Designing an antibody against a Complex 1 LYR protein

The target is a Complex 1 LYR protein domain-containing protein from Pentapetalae: MQKAIGAYREVLRLVRRLPKDSRPYYAKYARENFVNYREIDSNDPNALQELLQRTYNHSLWVLKKYSVDQSAADRLKNICSD

The starting antibody Fv, numbered sequentially along each chain, is: VH: QVQLQQSGPELVRPGASVKMSCKASGYTFENTFAHWVKQRPGQALEWIGMIYPKKGSATLNQKFRGKATLNVDKSSNTAYMQLSSLTSEDSAVYYCARSNDPFAYWGQGTTLTVSS VL: DIQMTQSPASLSASVGETVTITCRASENVSVYVTWYQQKQGKSPQLLVYNGNILGEGVPSRFSGSGSGTQFSLKINSLQPEDFGGYFCQHYYRSPKTFGGGTKLEVK

Predicted structure:
């Protein structure tokens, strides 16, 4: 819950490190991932952790694709760790 | 390298139970979901459920509630699935798979034959 | 549950041709669709995830596209090793569900 909001904010911060032309696409992707979480059954004991792991792994892939230093995701890694 | 080694084939009678295993190596076992998938010939694959080893928490497909039970043993890096009250409909190949991303790694499958 | 409707169920093609397989989700699943290849008697192998991201080691002749409810897997310039089974899966929420599969056969 609070972790999901924190992860979403961190992803949006990371998007600002991408080339200007790519930012709208990845901001939309991040928003859709967060909306997906809010639609998931809150009684599923695994929904939050699945979201956090997916978010972190995809963010690493994106940073690598655009040659952004992956240490930029260290804060996101900490939020997505349980 | 990630490797998922599943237990060997099973031949069992109707009404029995079976427990199959999926031993993981080459990744952090407790931080990665273990998924189970059923495949019958001529039918679509069915997702049975997943378990998060760090918490031992399981999410089951409603279709498999009462049929499947998921467990882990973190000390041996092994996920387990038990199927109960077996019928011929349970005869299938069962796969374990892992997801840090989508199901990138799959075990070799365990063939279950339920025969009277 | 979200249903994945895959088409065609069977497809014949020759080496060098380009083929496309499609999946329709019964609800919006954003980009959360994966494509797998499965050879007879073998485990599934990841091809594409998040709708269009190639799995590690997957040849670039494979590509995925789509979001929402419509998804496609395209195979350019078919090679002999590409014949076999293909299926899609959504992982938008639980339960995860699979398409019915496509058997790609040599003409």
């Amino acid at each position: 819950m609070q972790k999901a909001i924190g992860a979403y904010r961190e992803v949006l911060r990371l998007v600002r490190r991408l080339p200007k032309d790519s930012r709208p696409y990845y901001a939309k992707y991040a928003r859709e991932n967060f909306v997906n979480y809010r639609e998931i059954d809150s009684n599923d004991p695994n929904a939050l952790q699945e979201l956090l792991q997916r978010t972190y792994n995809h963010s690493l892939w994106v940073l690598k694709k655009y040659s952004v230093d992956q240490s930029a995701a260290d804060r996101l890694k900490n939020i997505c760790s349980d | 390298q990630v490797q998922l080694q599943q237990s060997g084939p099973e031949l069992v009678r109707p009404g029995a139970s079976v427990k199959m295993s999926c031993k993981a190596s080459g990744y952090t076992f407790e931080n990665t979901f273990a998924h189970w998938v059923k495949q019958r010939p001529g039918q679509a694959l069915e997702w049975i459920g997943m378990i998060y080893p760090k918490k031992g928490s399981a999410t089951l497909n409603q279709k498999f509630r009462g049929k499947a039970t998921l467990n882990v043993d973190k000390s041996s890096n092994t996920a387990y699935m038990q199927l109960s009250s077996l019928t011929s409909e349970d005869s299938a190949v069962y796969y374990c798979a892992r997801s840090n991303d989508p199901f990138a790694y799959w075990g070799q499958g365990t063939t279950l034959t339920v025969s009277s | 549950d979200i249903q994945m409707t895959q088409s065609p169920a069977s497809l014949s093609a020759s080496v060098g041709e380009t083929v496309t397989i499609t999946c329709r989700a019964s609800e919006n699943v954003s980009v959360y669709v994966t494509w797998y290849q499965q050879k007879q008697g073998k485990s599934p192998q990841l091809l594409v995830y998040n709708g269009n991201i190639l799995g590690e080691g997957v040849p670039s002749r494979f590509s995925g596209s789509g979001s929402g409810t419509q998804f496609s897997l395209k195979i350019n310039s078919l090679q002999p090793e590409d014949f076999g089974g293909y299926f899609c899966q959504h992982y938008y929420r639980s339960p995860k569900t699979f398409g019915g599969g496509t058997k790609l056969e040599v003409k």

All structures and binding changes here are computed predictions, not observations.

1. What do heavy-chain A58V and light-chain S30I do to binding? Result: A predicted improvement, making this mutant the current lead. Serine 30 only grazes target E32, whereas the larger, nonpolar isoleucine packs against target Y29 and E32. That may help, although heavy-chain 58, peripheral before and after, cannot be ruled out.

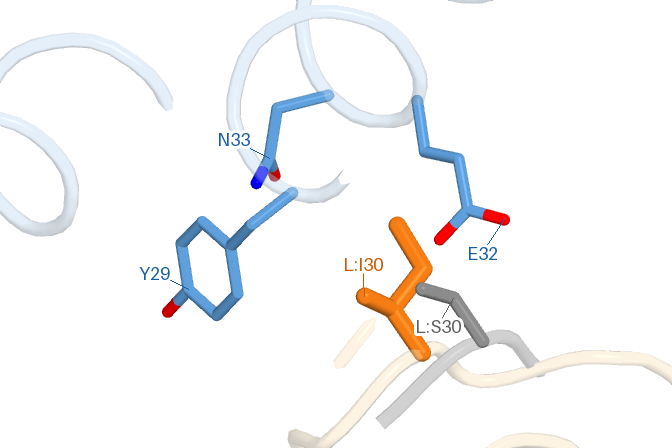
Light-chain S30I beside target Y29, E32 and N33, with the old side chain gray, the new one orange and target residues blue. The close-ups each come from a single predicted structure, whose polar contacts are dashed; the text follows the consensus of the predictions, so the two can differ.

2. Should we worry about heavy-chain F33L and Y52L with light-chain Y32T? Result: Yes, binding is predicted to worsen. Leucine 33 keeps the same neighbors, but leucine 52 cannot make tyrosine's hydrogen bonds to target Q53 and D82. Threonine 32 gives up bonds and packing with target Y29 and N33. Any of these lost rings could matter.

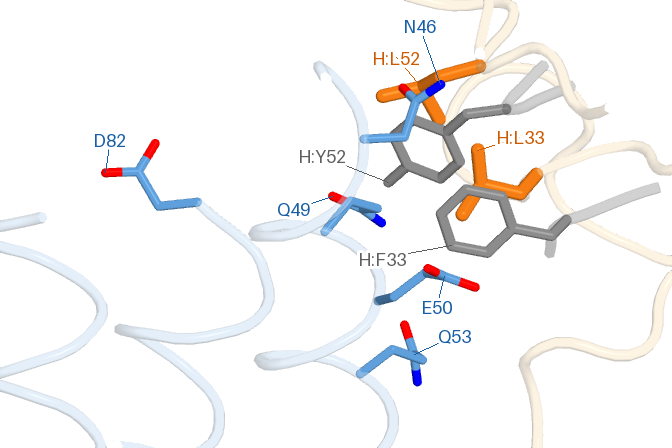
Heavy-chain F33L and Y52L with target N46, Q49, E50, Q53 and D82.

3. Is binding unaffected by light-chain I30L, N50H and K96E? Result: No, it is expected to drop. Lysine 96 in CDR-L3 forms a salt bridge with target E50, and glutamate puts like charges together instead, a plausible penalty. Leucine 30 also loses its packing, while histidine 50 gains a hydrogen bond to target Y29.

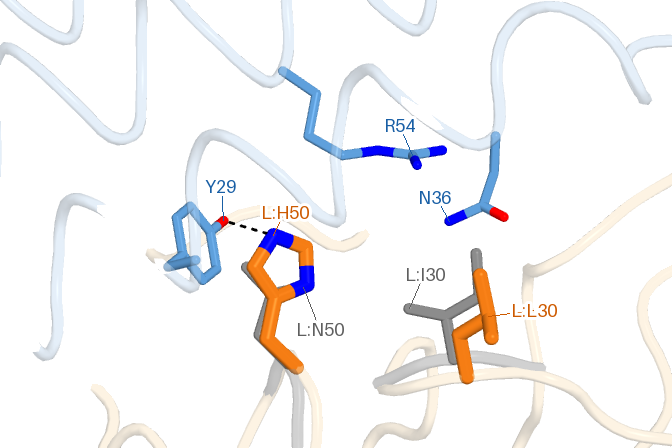
Light-chain I30L and N50H near target Y29, N36 and R54, with the old binder laid onto the new pose.

4. Do heavy-chain S57D and light-chain I53Y and Y91F help or harm? Result: They harm predicted binding. Aspartate 57 keeps the backbone hydrogen bond to target N46 but loses serine's side-chain bond, a possible cause. Tyrosine 53 still rests on target W61, and phenylalanine 91 adds packing against target R54.

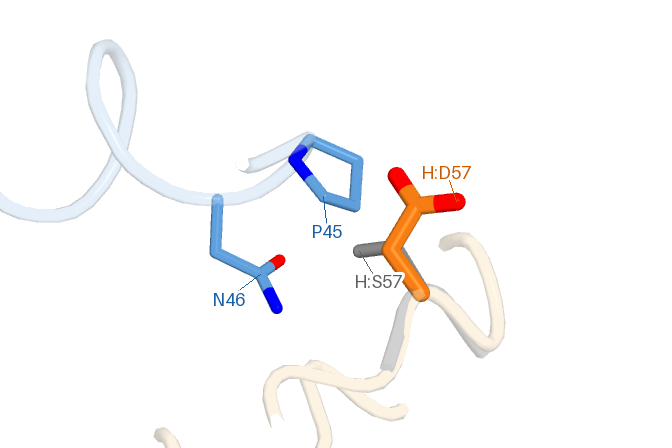
Heavy-chain S57D with target P45 and N46.

5. Would heavy-chain S57T with light-chain I30L and Y92F tighten or loosen the grip? Result: Neither, in the model, so the current lead stays. Threonine retains a hydroxyl and both bonds to target N46. Leucine 30 trades target Y29 for N33, and phenylalanine 92 adds packing on target N36.

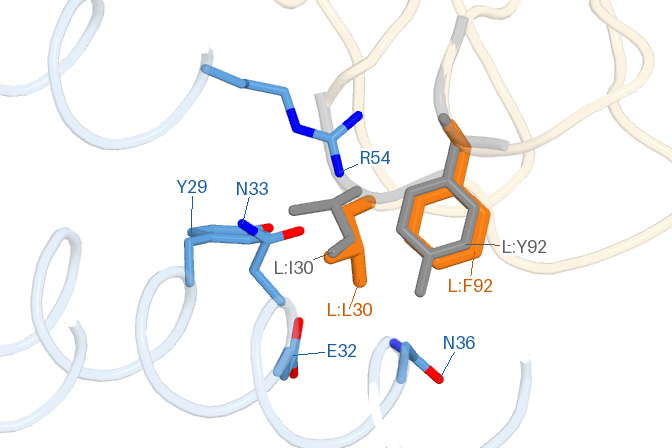
Light-chain I30L and Y92F with target Y29, E32, N33, N36 and R54.

6. What comes of heavy-chain S57T and V58T? Result: No meaningful predicted shift. Threonine 57 again reproduces serine's contacts, and residue 58 only brushes target P45 and N46 either way. Both CDR-H2 positions appear to tolerate these conservative mutations.

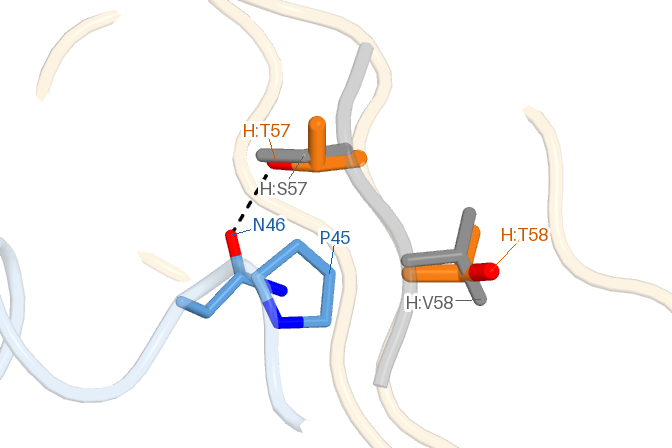
Heavy-chain S57T and V58T with target P45 and N46.

7. Is there cause for concern in heavy-chain V58T and A104N with light-chain I30S? Result: No, computed binding stays about level. Neither heavy-chain position makes substantial contact. Serine 30 replaces packing on target Y29 and E32 with a hydrogen bond to E32, which cautions against crediting isoleucine alone for the first mutant.

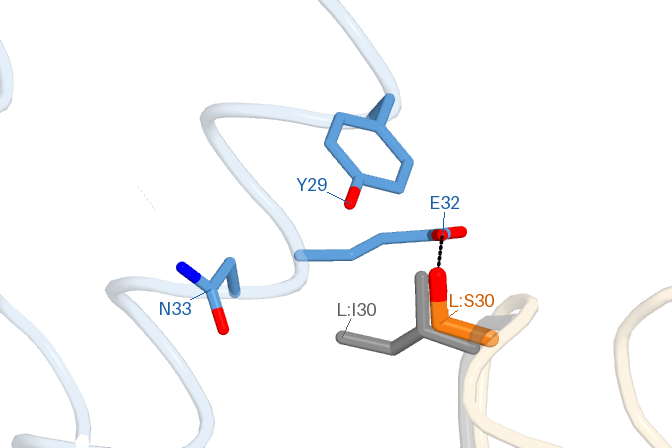
Light-chain I30S with target Y29, E32 and N33.

8. Do heavy-chain D101G and light-chain Y91Q and Y92V leave binding unchanged? Result: No, it is predicted to rise, and this becomes the current lead. Glycine removes a charge that scarcely reaches the target. Both light-chain positions keep backbone bonds to target R54, and valine 92 adds one to target N36. Light-chain R93 now packs on target I40, and light-chain N28 bonds to target E32. Shedding two bulky rings may let CDR-L3 settle better, though no mutation is tested alone.

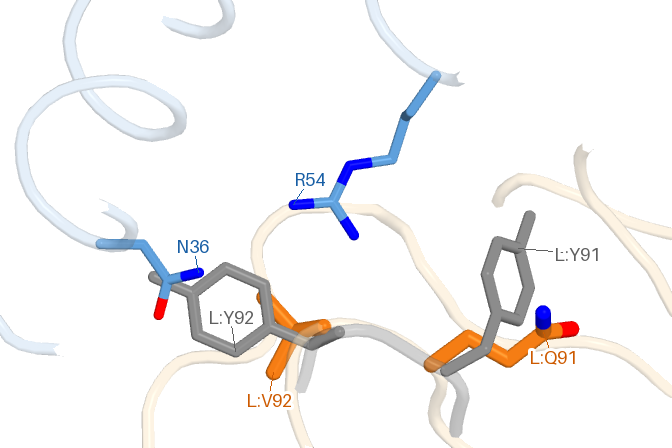
Light-chain Y92V and Y91Q with target N36 and R54.

9. Are heavy-chain V58T and light-chain I30H and R93S a help or a harm? Result: A harm, by prediction. Histidine 30 gains a bond to target N36 but leaves Y29 and N33. Serine 93 is too short to keep arginine's packing on target I40, and light-chain V92 loses its backbone bonds. Since V58T was tolerated earlier, suspicion falls on the light chain.

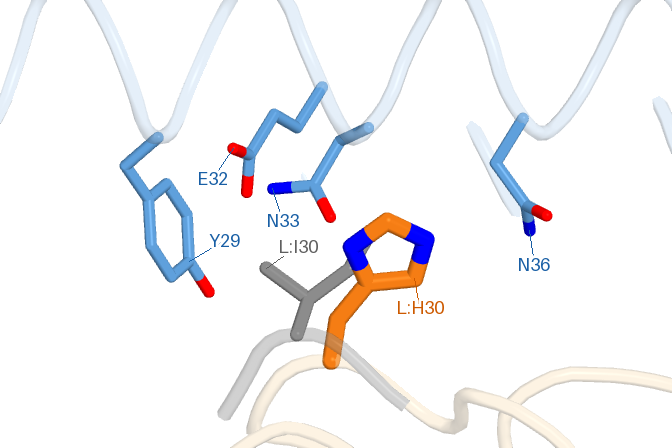
Light-chain I30H with target Y29, E32, N33 and N36.

10. Does the grip tighten or loosen with heavy-chain F33M and T59P and light-chain R93Q? Result: It is predicted to loosen greatly. The mutant has no reliable modelled pose, so only the old contacts offer clues. Phenylalanine 33 covers target N46, Q49 and E50, and arginine 93 meets target I40. Threonine 59 bonds to target D44 and N46, whereas proline lacks a hydroxyl and constrains the backbone.

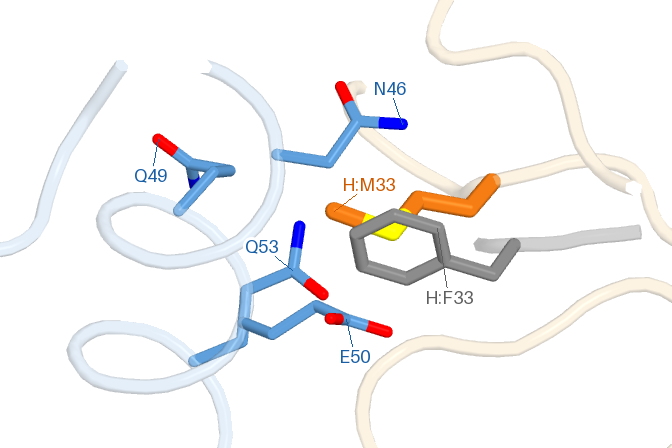
Heavy-chain F33M with target N46, Q49, E50 and Q53.

11. How does binding respond to light-chain I30L, G51A and V92Y? Result: With a predicted reduction. Leucine 30 loses target Y29, and tyrosine 92 exchanges a backbone bond to target N36 for packing. Position 51 makes no lasting contact, though replacing glycine could strain its loop. The contacts single out no cause.

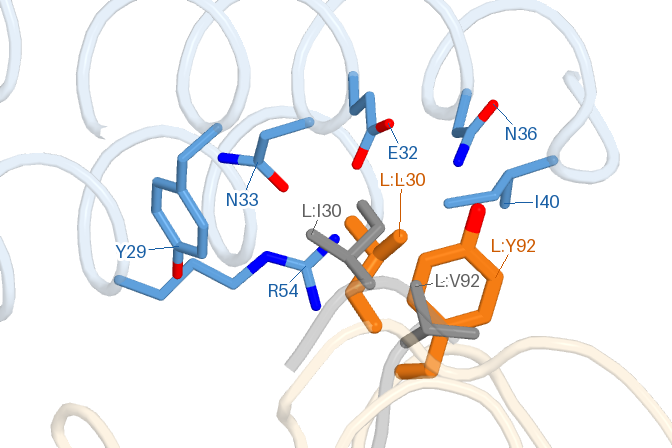
Light-chain I30L and V92Y with target Y29, E32, N33, N36, I40 and R54.

12. Should heavy-chain F33Q and S57T with light-chain V92Q worry us? Result: Yes, weaker binding is expected. Glutamine 33 bonds to target Q53 but abandons the ring's broad packing, and glutamine 92 loses the backbone bonds to target N36 and R54. Threonine 57 keeps its contacts, making the glutamines likelier causes.

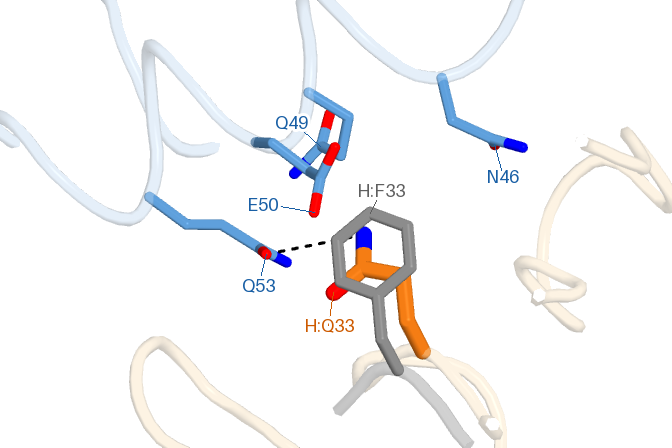
Heavy-chain F33Q with target N46, Q49, E50 and Q53.

13. Is it true that light-chain V31I, Q91N and V92Y leave binding unaffected? Result: Yes, essentially, in the prediction, and the current lead stands. Isoleucine 31 extends to target H58, and tyrosine 92 bonds to target N36 and packs on R54. These gains may offset the shorter asparagine 91 losing its backbone bond to target R54.

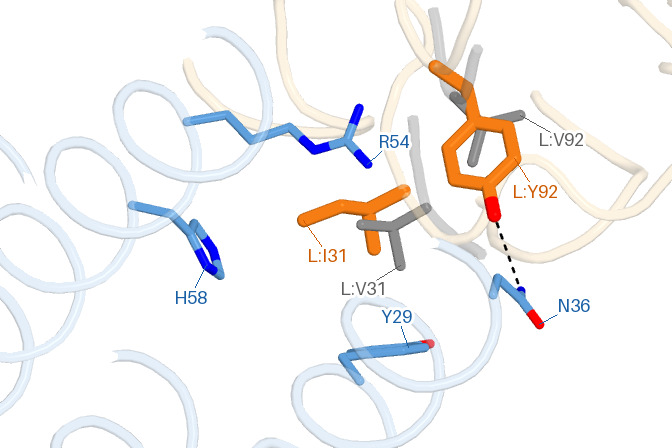
Light-chain V92Y and V31I with target Y29, N36, R54 and H58.

14. Plainly, do heavy-chain Y52L, T59E and N100S help or harm? Result: They do great harm to predicted binding. Glutamate 59 replaces hydrogen bonds to target D44 and N46 with likely repulsion from D44. Leucine 52 loses bonds to target Q49 and Q53, and serine 100 loses the side-chain bond to target N57. Several polar anchors go at once.

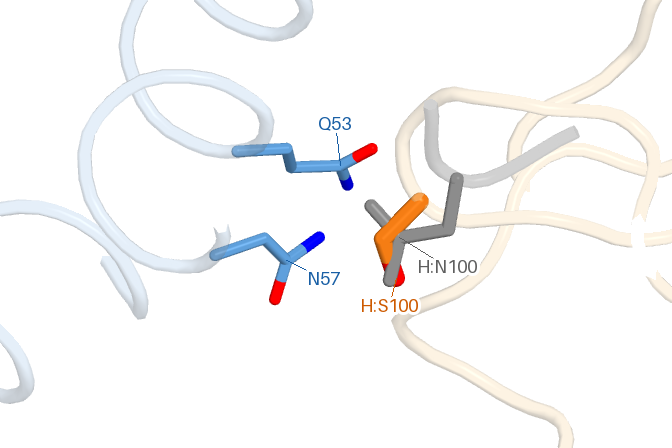
Heavy-chain N100S with target Q53 and N57.

15. Would heavy-chain F103I with light-chain V31K and Y32N tighten or loosen the grip? Result: Tighten it, the model predicts, and this becomes the current lead. Lysine's long side chain spans target Y25 and Y29, where valine reaches only Y29. Asparagine 32 surrenders tyrosine's contacts with target N33, while light-chain I30 gains target N36. Heavy-chain 103 has no steady contact either way. Wider CDR-L1 packing may explain the gain, but the mutations share the credit.

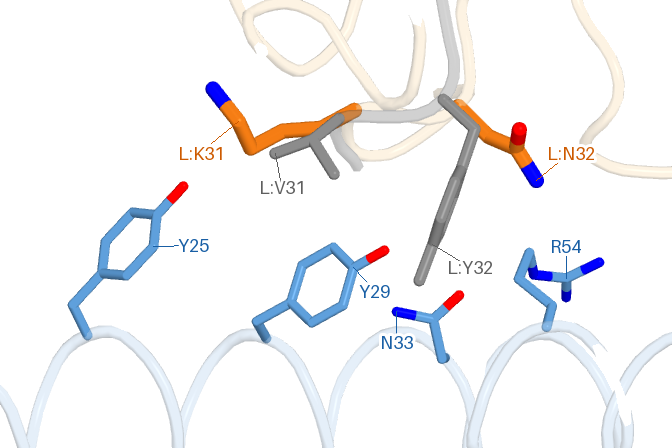
Light-chain Y32N and V31K with target Y25, Y29, N33 and R54.

16. What is the outcome of heavy-chain G101S and light-chain K31P? Result: No meaningful predicted change, so the current lead stays. Serine 101 remains peripheral. Proline 31 keeps target Y29 but loses Y25, while light-chain N32 gains bonds to target Y29 and N33, perhaps compensating.

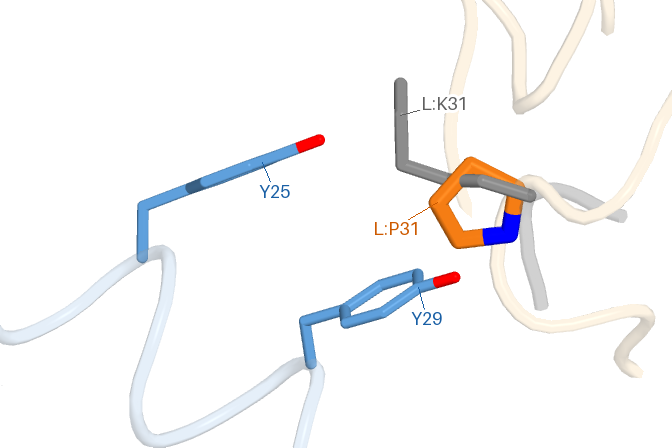
Light-chain K31P with target Y25 and Y29.

The best design is mutant 15, confidently modelled and predicted to bind far better than the start. It carries heavy-chain A58V, D101G and F103I, and light-chain S30I, V31K, Y32N, Y91Q and Y92V: VH: QVQLQQSGPELVRPGASVKMSCKASGYTFENTFAHWVKQRPGQALEWIGMIYPKKGSVTLNQKFRGKATLNVDKSSNTAYMQLSSLTSEDSAVYYCARSNGPIAYWGQGTTLTVSS VL: DIQMTQSPASLSASVGETVTITCRASENVIKNVTWYQQKQGKSPQLLVYNGNILGEGVPSRFSGSGSGTQFSLKINSLQPEDFGGYFCQHQVRSPKTFGGGTKLEVK

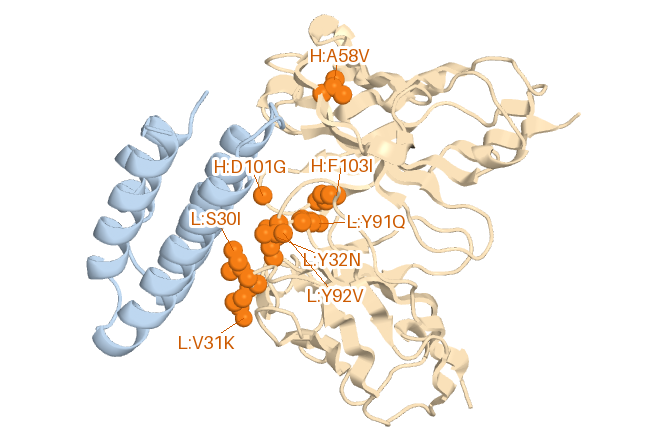
The final complex, target pale blue and binder pale orange, with side chains that differ from the start as orange spheres.

What does this target want? Although mutations were never tested singly, the predictions favor keeping the heavy-chain anchors: aromatic F33 over target N46, Q49, E50 and Q53, Y52 against target Q49 and D82, and N100 by target Q53 and N57. They favor small hydroxyl side chains at heavy-chain 57 and 59, facing target N46 and D44.

On the light chain, they favor positive K96 opposite target E50 and long R93 against target I40. Packing from light-chain I30 and K31 suits the target helix bearing Y25 and Y29, though both positions allow alternatives, and light-chain 32, 91 and 92 need not be aromatic.

The predictions argue against acidic residues at heavy-chain 57 or 59 or light-chain 96, proline at heavy-chain 59, and removing the rings at heavy-chain 33 and 52.